Our target is shikimate kinase from Pseudomonadota, the enzyme that phosphorylates shikimate on the bacterial route to aromatic amino acids. The structures and outcomes I describe are all computed by a prediction model; nobody has measured binding here.

The target chain reads: MLDLKRSVVLVGMMGCGKTAIGSRLAIAAEMPFVDLDNLIEENEKMSVNEIFEKYGEDYFRKKERQAIDDVLNSKLCILATGGGAFMNYNTRQLIKKLGISVYIRADYDVLLERVVRKNTRPLLENGDKGKILKELMDKRCPIYEEADITVDSSESVHEDVVNKIIEELSGRLEKAEC

Our binder is a 76-residue helical miniprotein, and it starts as: SDKERKDLIEFILKLFKEYKISPKDAEEFLKKVKKIPASQNHKVLRLAKKFAEKKNPKFEEYKEDLKEYFRMVYLD

Here is the predicted structure of the unmutated complex.
Amino acid sequence: MLDLKRSVVLVGMMGCGKTAIGSRLAIAAEMPFVDLDNLIEENEKMSVNEIFEKYGEDYFRKKERQAIDDVLNSKLCILATGGGAFMNYNTRQLIKKLGISVYIRADYDVLLERVVRKNTRPLLENGDKGKILKELMDKRCPIYEEADITVDSSESVHEDVVNKIIEELSGRLEKAEC
Amino acid sequence: SDKERKDLIEFILKLFKEYKISPKDAEEFLKKVKKIPASQNHKVLRLAKKFAEKKNPKFEEYKEDLKEYFRMVYLD
């Protein structure tokens, strides 16, 4: 049904559902699903945490951008990115050139609940995680809004979000034919 | 950036307090951090891990809190 000429690149905050929504979207679109962090780990033969700790942020972002460039030039896919990937200007320009970016937006309260659920340790109290999340959202969300498509996932199950993304992609194909 | 360094140090000092690392050890940590360029926050992470390893019987929990912070700020 969908005849996409470009890959779809999912962006958004931690907890917004990029992997779960991305894998479902890939099935519906009959396209491969690629998790960017897994791709980087395969290329570097170490975890993304180990890459950052050993070589630092600048090295990690360079490898991240290289992986995006390689995969988007080699095949049509649904690519899920880490939360920081879209923050780099050169990476955003690369994504604009080679793909269709989709911001999976969720409210602070929804994201906080999902982040808190992952970690039951009392040493990072909900207040501390909430402050970190809020500050990151303040920095990142205006930039995620530069994505080609924005869908709200706050009150939706994954299948509904996938359907919203498909509707947006279909509308863009119809406009391009006109 | 200078803000990223400041935020990182504030978080590490919170962990030092929570994991009962002494003010003297925290002061030693801060002196060593001043020698680390602002572009190399991964070295601050490594230094913080070494401090906790020597001083805190709950080192694995501390290490996980540091890992989670860096994942939230830099990776996720």

Now the site. On one side, target helix residues V48, N49, F52, E53 and F60 offer greasy and aromatic surface with acidic E53 and E57 close by. On the other, the loop residues R121, L123 and L124 lead into a helix carrying D128, K129, I132, K139 and R140. M14 sits in a separate loop. The binder covers all this with its first, third and fourth helices. Each candidate is compared with the incumbent, the best design so far.

## Candidate 1: D65->N

After D65->N, the binder is predicted to show parity in affinity with the incumbent. Position 65 is on the binder's helix 4, where the aspartate packs on the target's R121 and L123. The asparagine keeps L123, loses R121, and gains a hydrogen bond to the backbone of the target's L124. Probably the new bond offsets the lost charge beside an arginine. The incumbent stays.

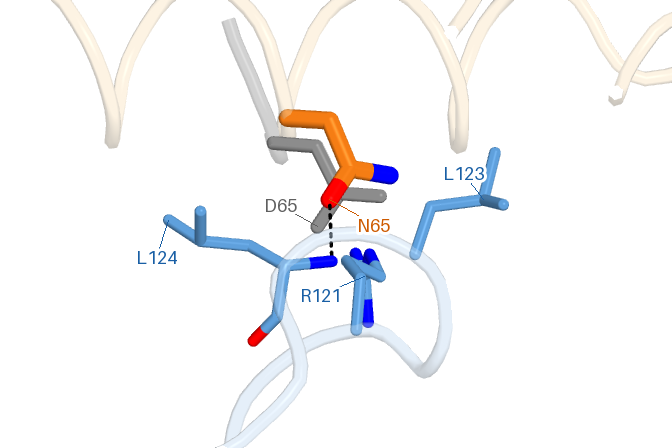
D65->N in close-up, old side chain gray and new one orange, with the target's R121, L123 and L124 in blue. Dashes in these pictures mark polar contacts in a single prediction; the description keeps to bonds found in a majority of the models.

## Candidate 2: D65->E

D65->E: no predicted change in binding. Same position, but now the negative charge stays and the side chain grows. The glutamate packs on the target's P122, L123 and L124 and hydrogen-bonds to the backbone of L123 and L124. Elsewhere, binder E4 gains a salt bridge with the target's K139, while E18 lets go of L123. More contacts, then, but no predicted benefit, and the contacts don't say why. We keep the incumbent.

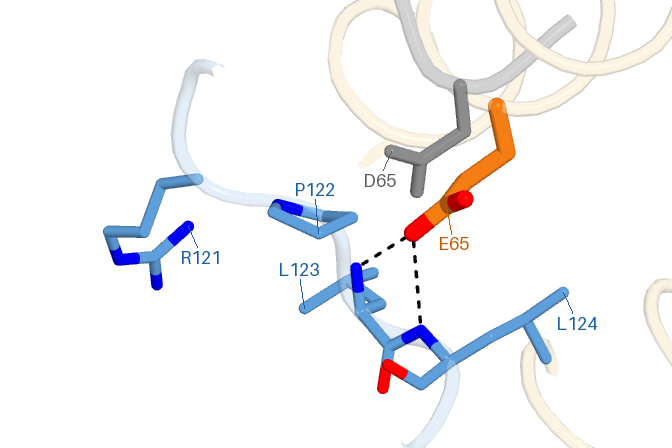
D65->E in close-up, with the target's R121, P122, L123 and L124.

## Candidate 3: E4->R, F70->I, L75->E

Flagging E4->R, F70->I and L75->E together: predicted to be looser than the incumbent. In the incumbent, E4 on helix 1 sits near the target's E57, like charge facing like. F70 packs on the target's F52, and L75 packs on V48, N49 and F60. The model places none of the three replacements with confidence. A charged glutamate in L75's largely greasy surroundings is a plausible culprit, but three mutations moved at once, so none can be blamed outright. The incumbent holds.

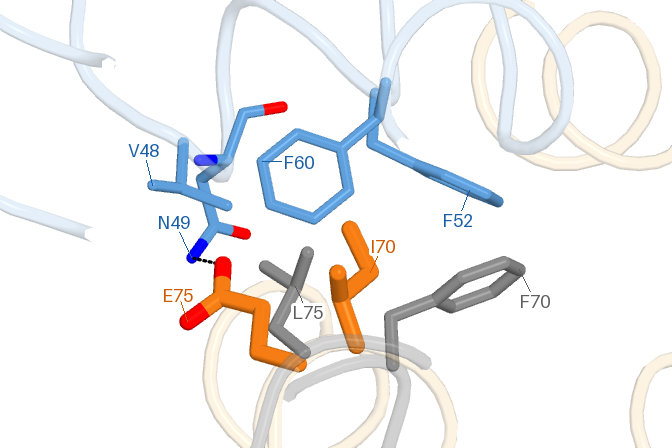
L75->E and F70->I in close-up, with the target's V48, N49, F52 and F60.

## Candidate 4: V73->I

In the V73->I variant, recognition of the target is predicted to equal that of the incumbent. V73 is on helix 4, and its listed contact is a hydrogen bond from its own backbone to the target's R140. Isoleucine keeps that bond. That fits the result: the side chain grows slightly, stays greasy, and the backbone contact doesn't depend on it. Nothing is carried forward.

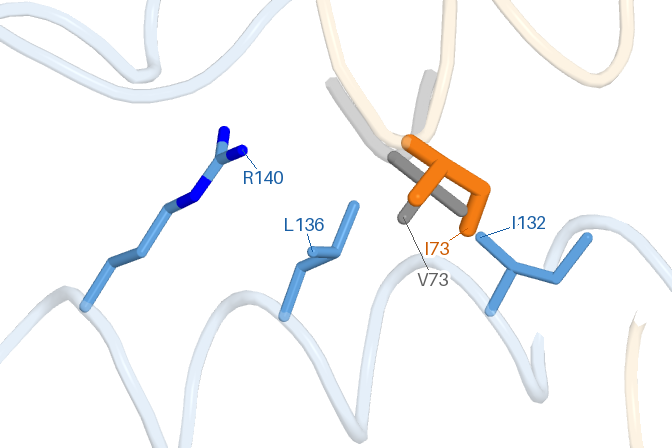
V73->I in close-up, with the target's I132, L136 and R140.

## Candidate 5: E18->L

After E18->L, the binder is expected to show parity with the incumbent. E18, on helix 1, packs on the target's L123. You might expect leucine to like a leucine, yet the new side chain settles into no steady contact with the target. Since losing the old contact costs nothing in the prediction, this position probably contributes little. The incumbent is unchanged.

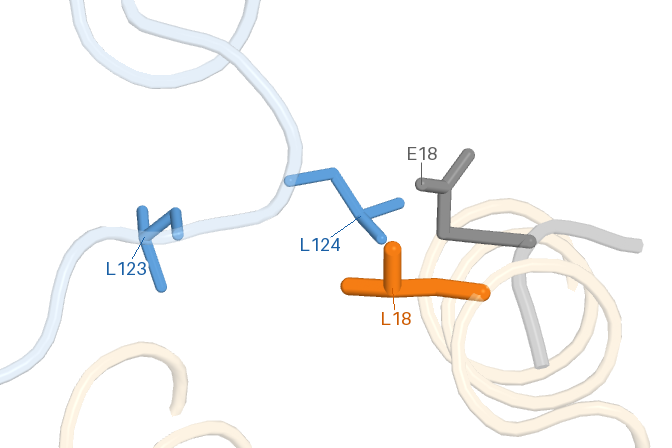
E18->L in close-up, with the target's L123 and L124.

## Candidate 6: R46->K, E61->K, M72->L

R46->K, E61->K, M72->L: a worse binder, by prediction. R46, on helix 3, packs on the target's E53 and hydrogen-bonds to its backbone. E61 only grazes the target's R121, and M72 packs on M14 and I132. None of the new side chains is placed confidently. Lysine at 61 does bring positive charge towards an arginine, which may hurt, but the trio can't be separated. We stay with the incumbent.

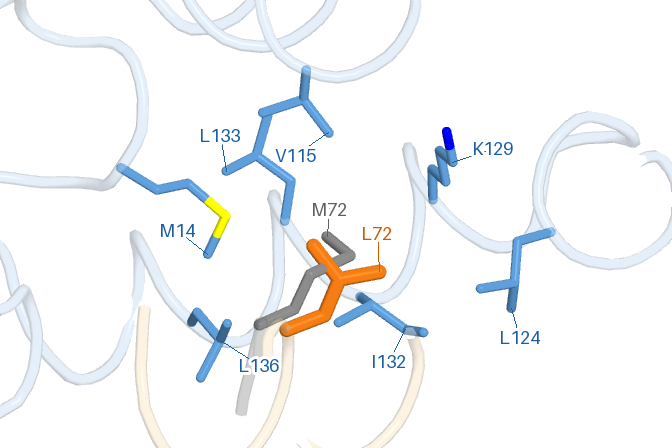
M72->L in close-up, with the target's M14, V115, L124, K129, I132, L133 and L136.

## Candidate 7: R71->S

Flagging R71->S: probably indistinguishable from the incumbent, as modelled. R71, on helix 4, makes only passing contact with the target's N49. The much smaller serine hydrogen-bonds to N49, and binder E4 picks up a salt bridge with the target's K139. Neither gain registers in the ranking, and the contacts don't explain why. The incumbent stays put.

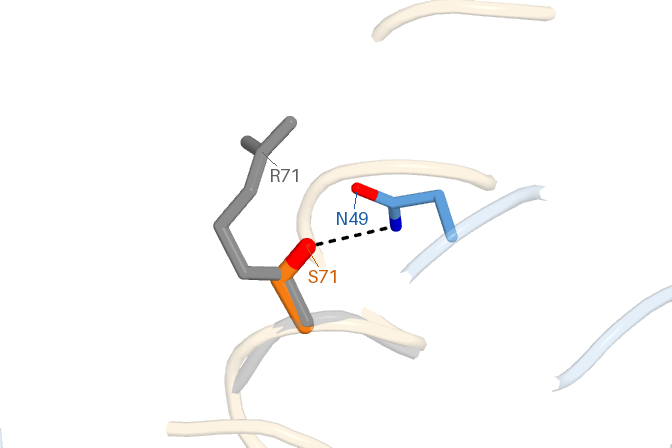
R71->S in close-up, with the target's N49.

## Candidate 8: L45->R

In the L45->R variant, recognition of the target is predicted to be far poorer than in the incumbent. L45 is on helix 3 and packs on the target's E53. On charge alone, arginine beside a glutamate sounds attractive, but the model finds no pose it trusts. This is a single mutation, so the loss does belong to position 45. Perhaps the long, charged side chain can't replace a compact greasy one here. The incumbent survives.

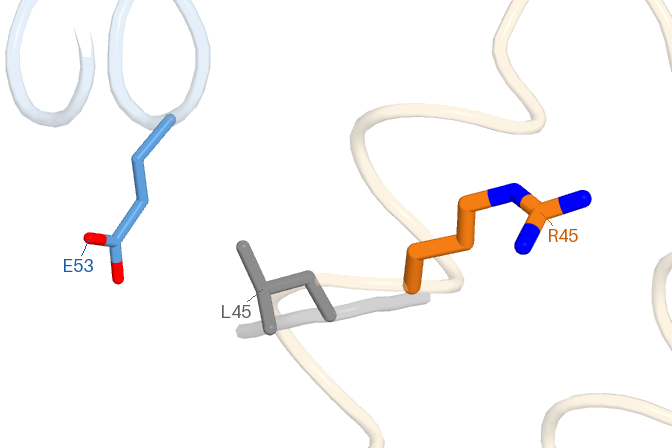
L45->R in close-up, laid onto the earlier design's pose, with the target's E53.

## Candidate 9: Y62->H, F70->H, Y74->W

After Y62->H, F70->H and Y74->W, the binder is predicted to show a loss in affinity relative to the incumbent. Y62 has no steady contact to lose. F70 packs on the target's F52; Y74 packs on F52 and E57, and its backbone hydrogen-bonds to R61. The replacements have no reliable placement. Histidine is more polar than phenylalanine, which may suit F52 less well, but the bulkier tryptophan arrives in the same candidate. The incumbent remains.

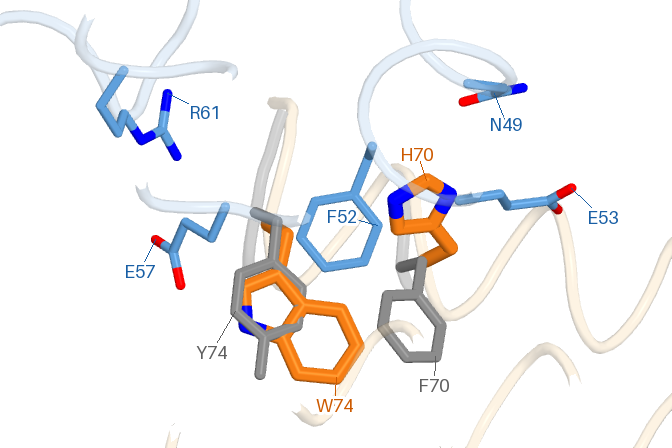
Y74->W and F70->H in close-up, with the target's N49, F52, E53, E57 and R61.

## Candidate 10: R46->K, Y69->W, L75->Q

R46->K, Y69->W, L75->Q: a far worse binder, in the model's view. R46 holds on to the target's E53, Y69 packs on I132, and L75 packs on V48, N49 and F60. All three replacements lack a confident position. Polar glutamine probably suits the greasy part of L75's surroundings poorly, though its share of the loss is unknown. No change to the incumbent.

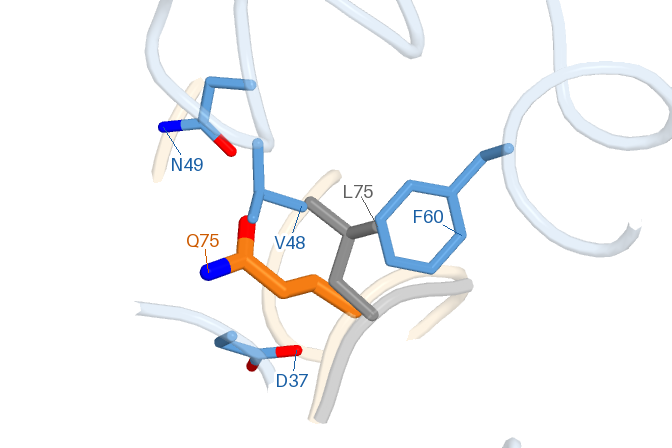
L75->Q in close-up, with the target's D37, V48, N49 and F60.

## Candidate 11: D25->E, K49->Y, Y74->F

Flagging D25->E, K49->Y and Y74->F: predicted to be tighter than the incumbent. Position 25, on helix 2, has no steady target contact before or after. On helix 3, K49 has a salt bridge with the target's E53; the tyrosine packs on E53 and hydrogen-bonds to it instead. At 74, phenylalanine keeps F52 and the backbone bond to R61 but drops E57. Removing a polar hydroxyl may suit the contact with F52, yet the credit has to be shared. All three mutations go forward in a new incumbent.

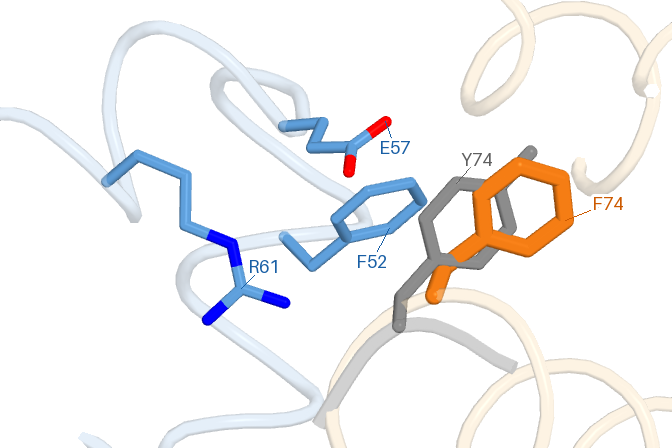
Y74->F in close-up, with the target's F52, E57 and R61.

## Candidate 12: E4->D, K14->L, R46->E

In the E4->D, K14->L, R46->E variant, recognition of the target is predicted to be far poorer than in the incumbent. E4 now has a salt bridge with the target's K139, K14 has one with D128, and R46 hydrogen-bonds to the backbone of E53. The new side chains have no trustworthy pose. Charge offers a likely reason: leucine can't pair with D128, and glutamate at 46 faces another glutamate. Which matters more, we can't tell. The incumbent stands.

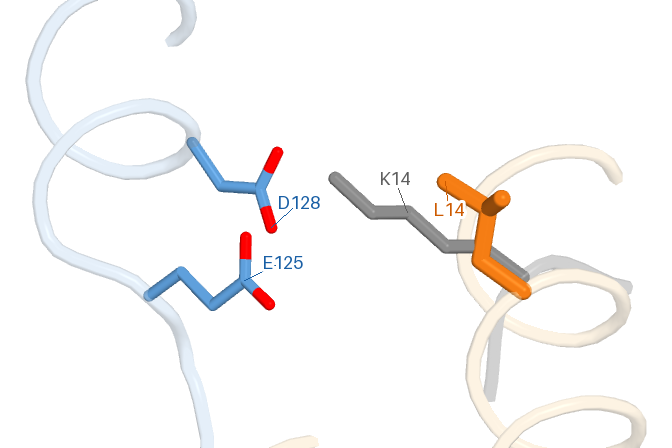
K14->L in close-up, laid onto the earlier design's pose, with the target's E125 and D128.

## Candidate 13: K14->H, H42->W, F70->Y

After K14->H, H42->W and F70->Y, the binder is predicted to show a large loss in affinity relative to the incumbent. K14 pairs with the target's D128. H42, on helix 3, packs on F52, E53, Y55 and G56, and F70 packs on F52. None of the replacements is confidently placed. Tryptophan is much larger than histidine and may not fit among so many neighbours, but again the blame is shared. The incumbent is kept.

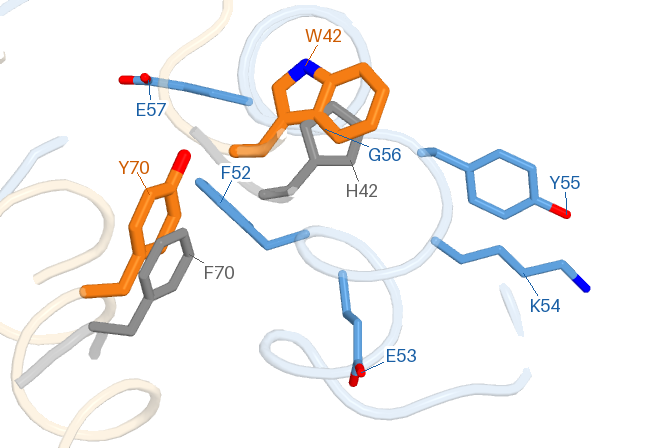
H42->W and F70->Y in close-up, with the target's F52, E53, K54, Y55, G56 and E57.

## Candidate 14: F70->I

F70->I: a far better binder, as predicted. We met this mutation in candidate 3, in other company and on an earlier background; here it stands alone. Isoleucine still packs on the target's F52. Elsewhere, K14 adds a salt bridge with E125, R46 packs on E53 again, and the backbone of K67 hydrogen-bonds to N49, while Y49 loses its hydrogen bond to E53. Perhaps a smaller, still greasy side chain lets the neighbours settle, though the contact at 70 itself doesn't explain so large a gain. This becomes the incumbent.

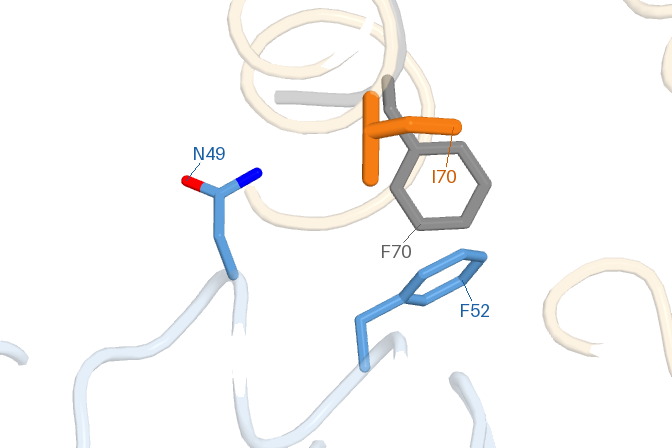
F70->I in close-up, with the target's N49 and F52.

## Candidate 15: I70->T

Flagging I70->T: probably looser than the incumbent, by prediction. Threonine is similar in size to isoleucine but more polar. It still packs on the target's F52, yet K14 loses a hydrogen bond to the backbone of L123 and D76 loses its salt bridge with R140. Y49 regains its bond to E53, which doesn't rescue the ranking. The likely reading is that position 70 wants a fully greasy side chain. Isoleucine stays.

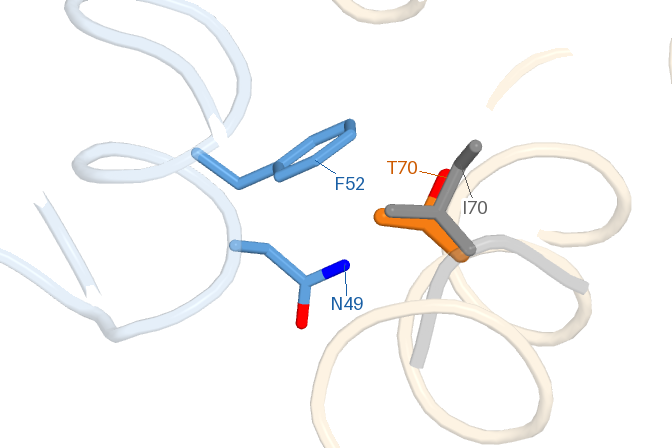
I70->T in close-up, with the target's N49 and F52.

## Candidate 16: Y49->K, M72->F, F74->Y

In the Y49->K, M72->F, F74->Y variant, recognition of the target is predicted to be far poorer than in the incumbent. Lysine restores the salt bridge with the target's E53. Phenylalanine at 72 keeps M14, K129 and I132 and adds V115, and tyrosine at 74 keeps F52 and the backbone bond to R61. Locally, that looks healthy. The losses lie elsewhere: K14 drops E125, Y19 drops L123, and L45 drops E53. Why these three mutations together cost so much, the contacts don't settle. The incumbent is retained.

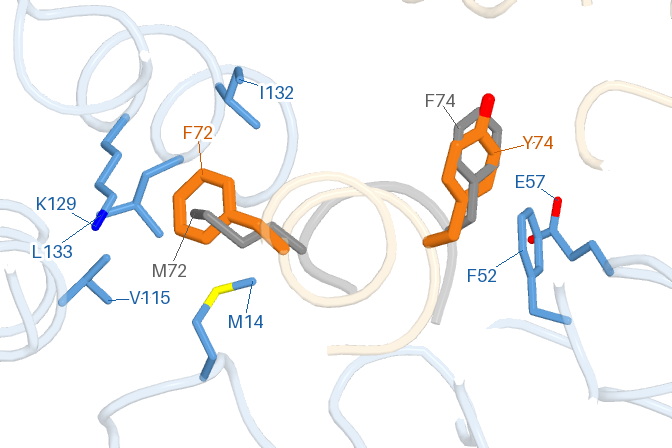
M72->F and F74->Y in close-up, with the target's M14, F52, E57, V115, K129, I132 and L133.

## What this site wants

The overall best is therefore candidate 14, which carries D25->E, K49->Y, F70->I and Y74->F and is predicted to be far better than the start: SDKERKDLIEFILKLFKEYKISPKEAEEFLKKVKKIPASQNHKVLRLAYKFAEKKNPKFEEYKEDLKEYIRMVFLD

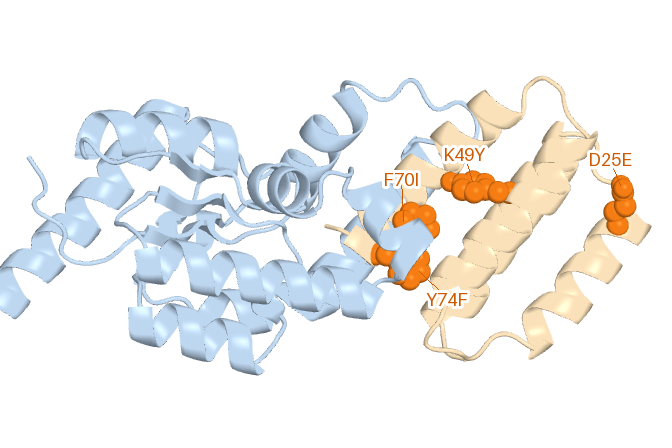
The whole final complex, target pale blue and binder pale orange, with the side chains that differ from the start as orange spheres.

So what do the predictions favor? Start with the surface around the target's F52 and E53. Position 70 is the clearest lesson: isoleucine beats both phenylalanine and threonine in single swaps, and the sets carrying histidine or tyrosine there also lose. Keep it greasy and modest in size. Keep leucine at 45, where arginine alone is very costly. Leucine at 75 also looks right against V48, N49, F52 and F60, since glutamate and glutamine both sit in losing sets.

Tyrosine at 49 and phenylalanine at 74 arrive together in an improvement, and the set that reverses both loses badly. That supports the pair without proving either one. Arginine at 46 and histidine at 42 are best left alone, as every set that changes them loses.

At the other end, a lysine at 14 suits the target's acidic E125 and D128, and the final model also has D76 pairing with R140. Methionine at 72 covers M14 and I132; leucine and phenylalanine there appear only in losing sets, so that advice is tentative.

Positions 18, 65, 71 and 73 tolerate the single changes tried, at least in the starting background, so they are poor places to look for large gains. Above all, avoid putting charge or extra polarity where the binder meets greasy surface, and don't trust a new contact by itself: several candidates gain one and are predicted to be no better.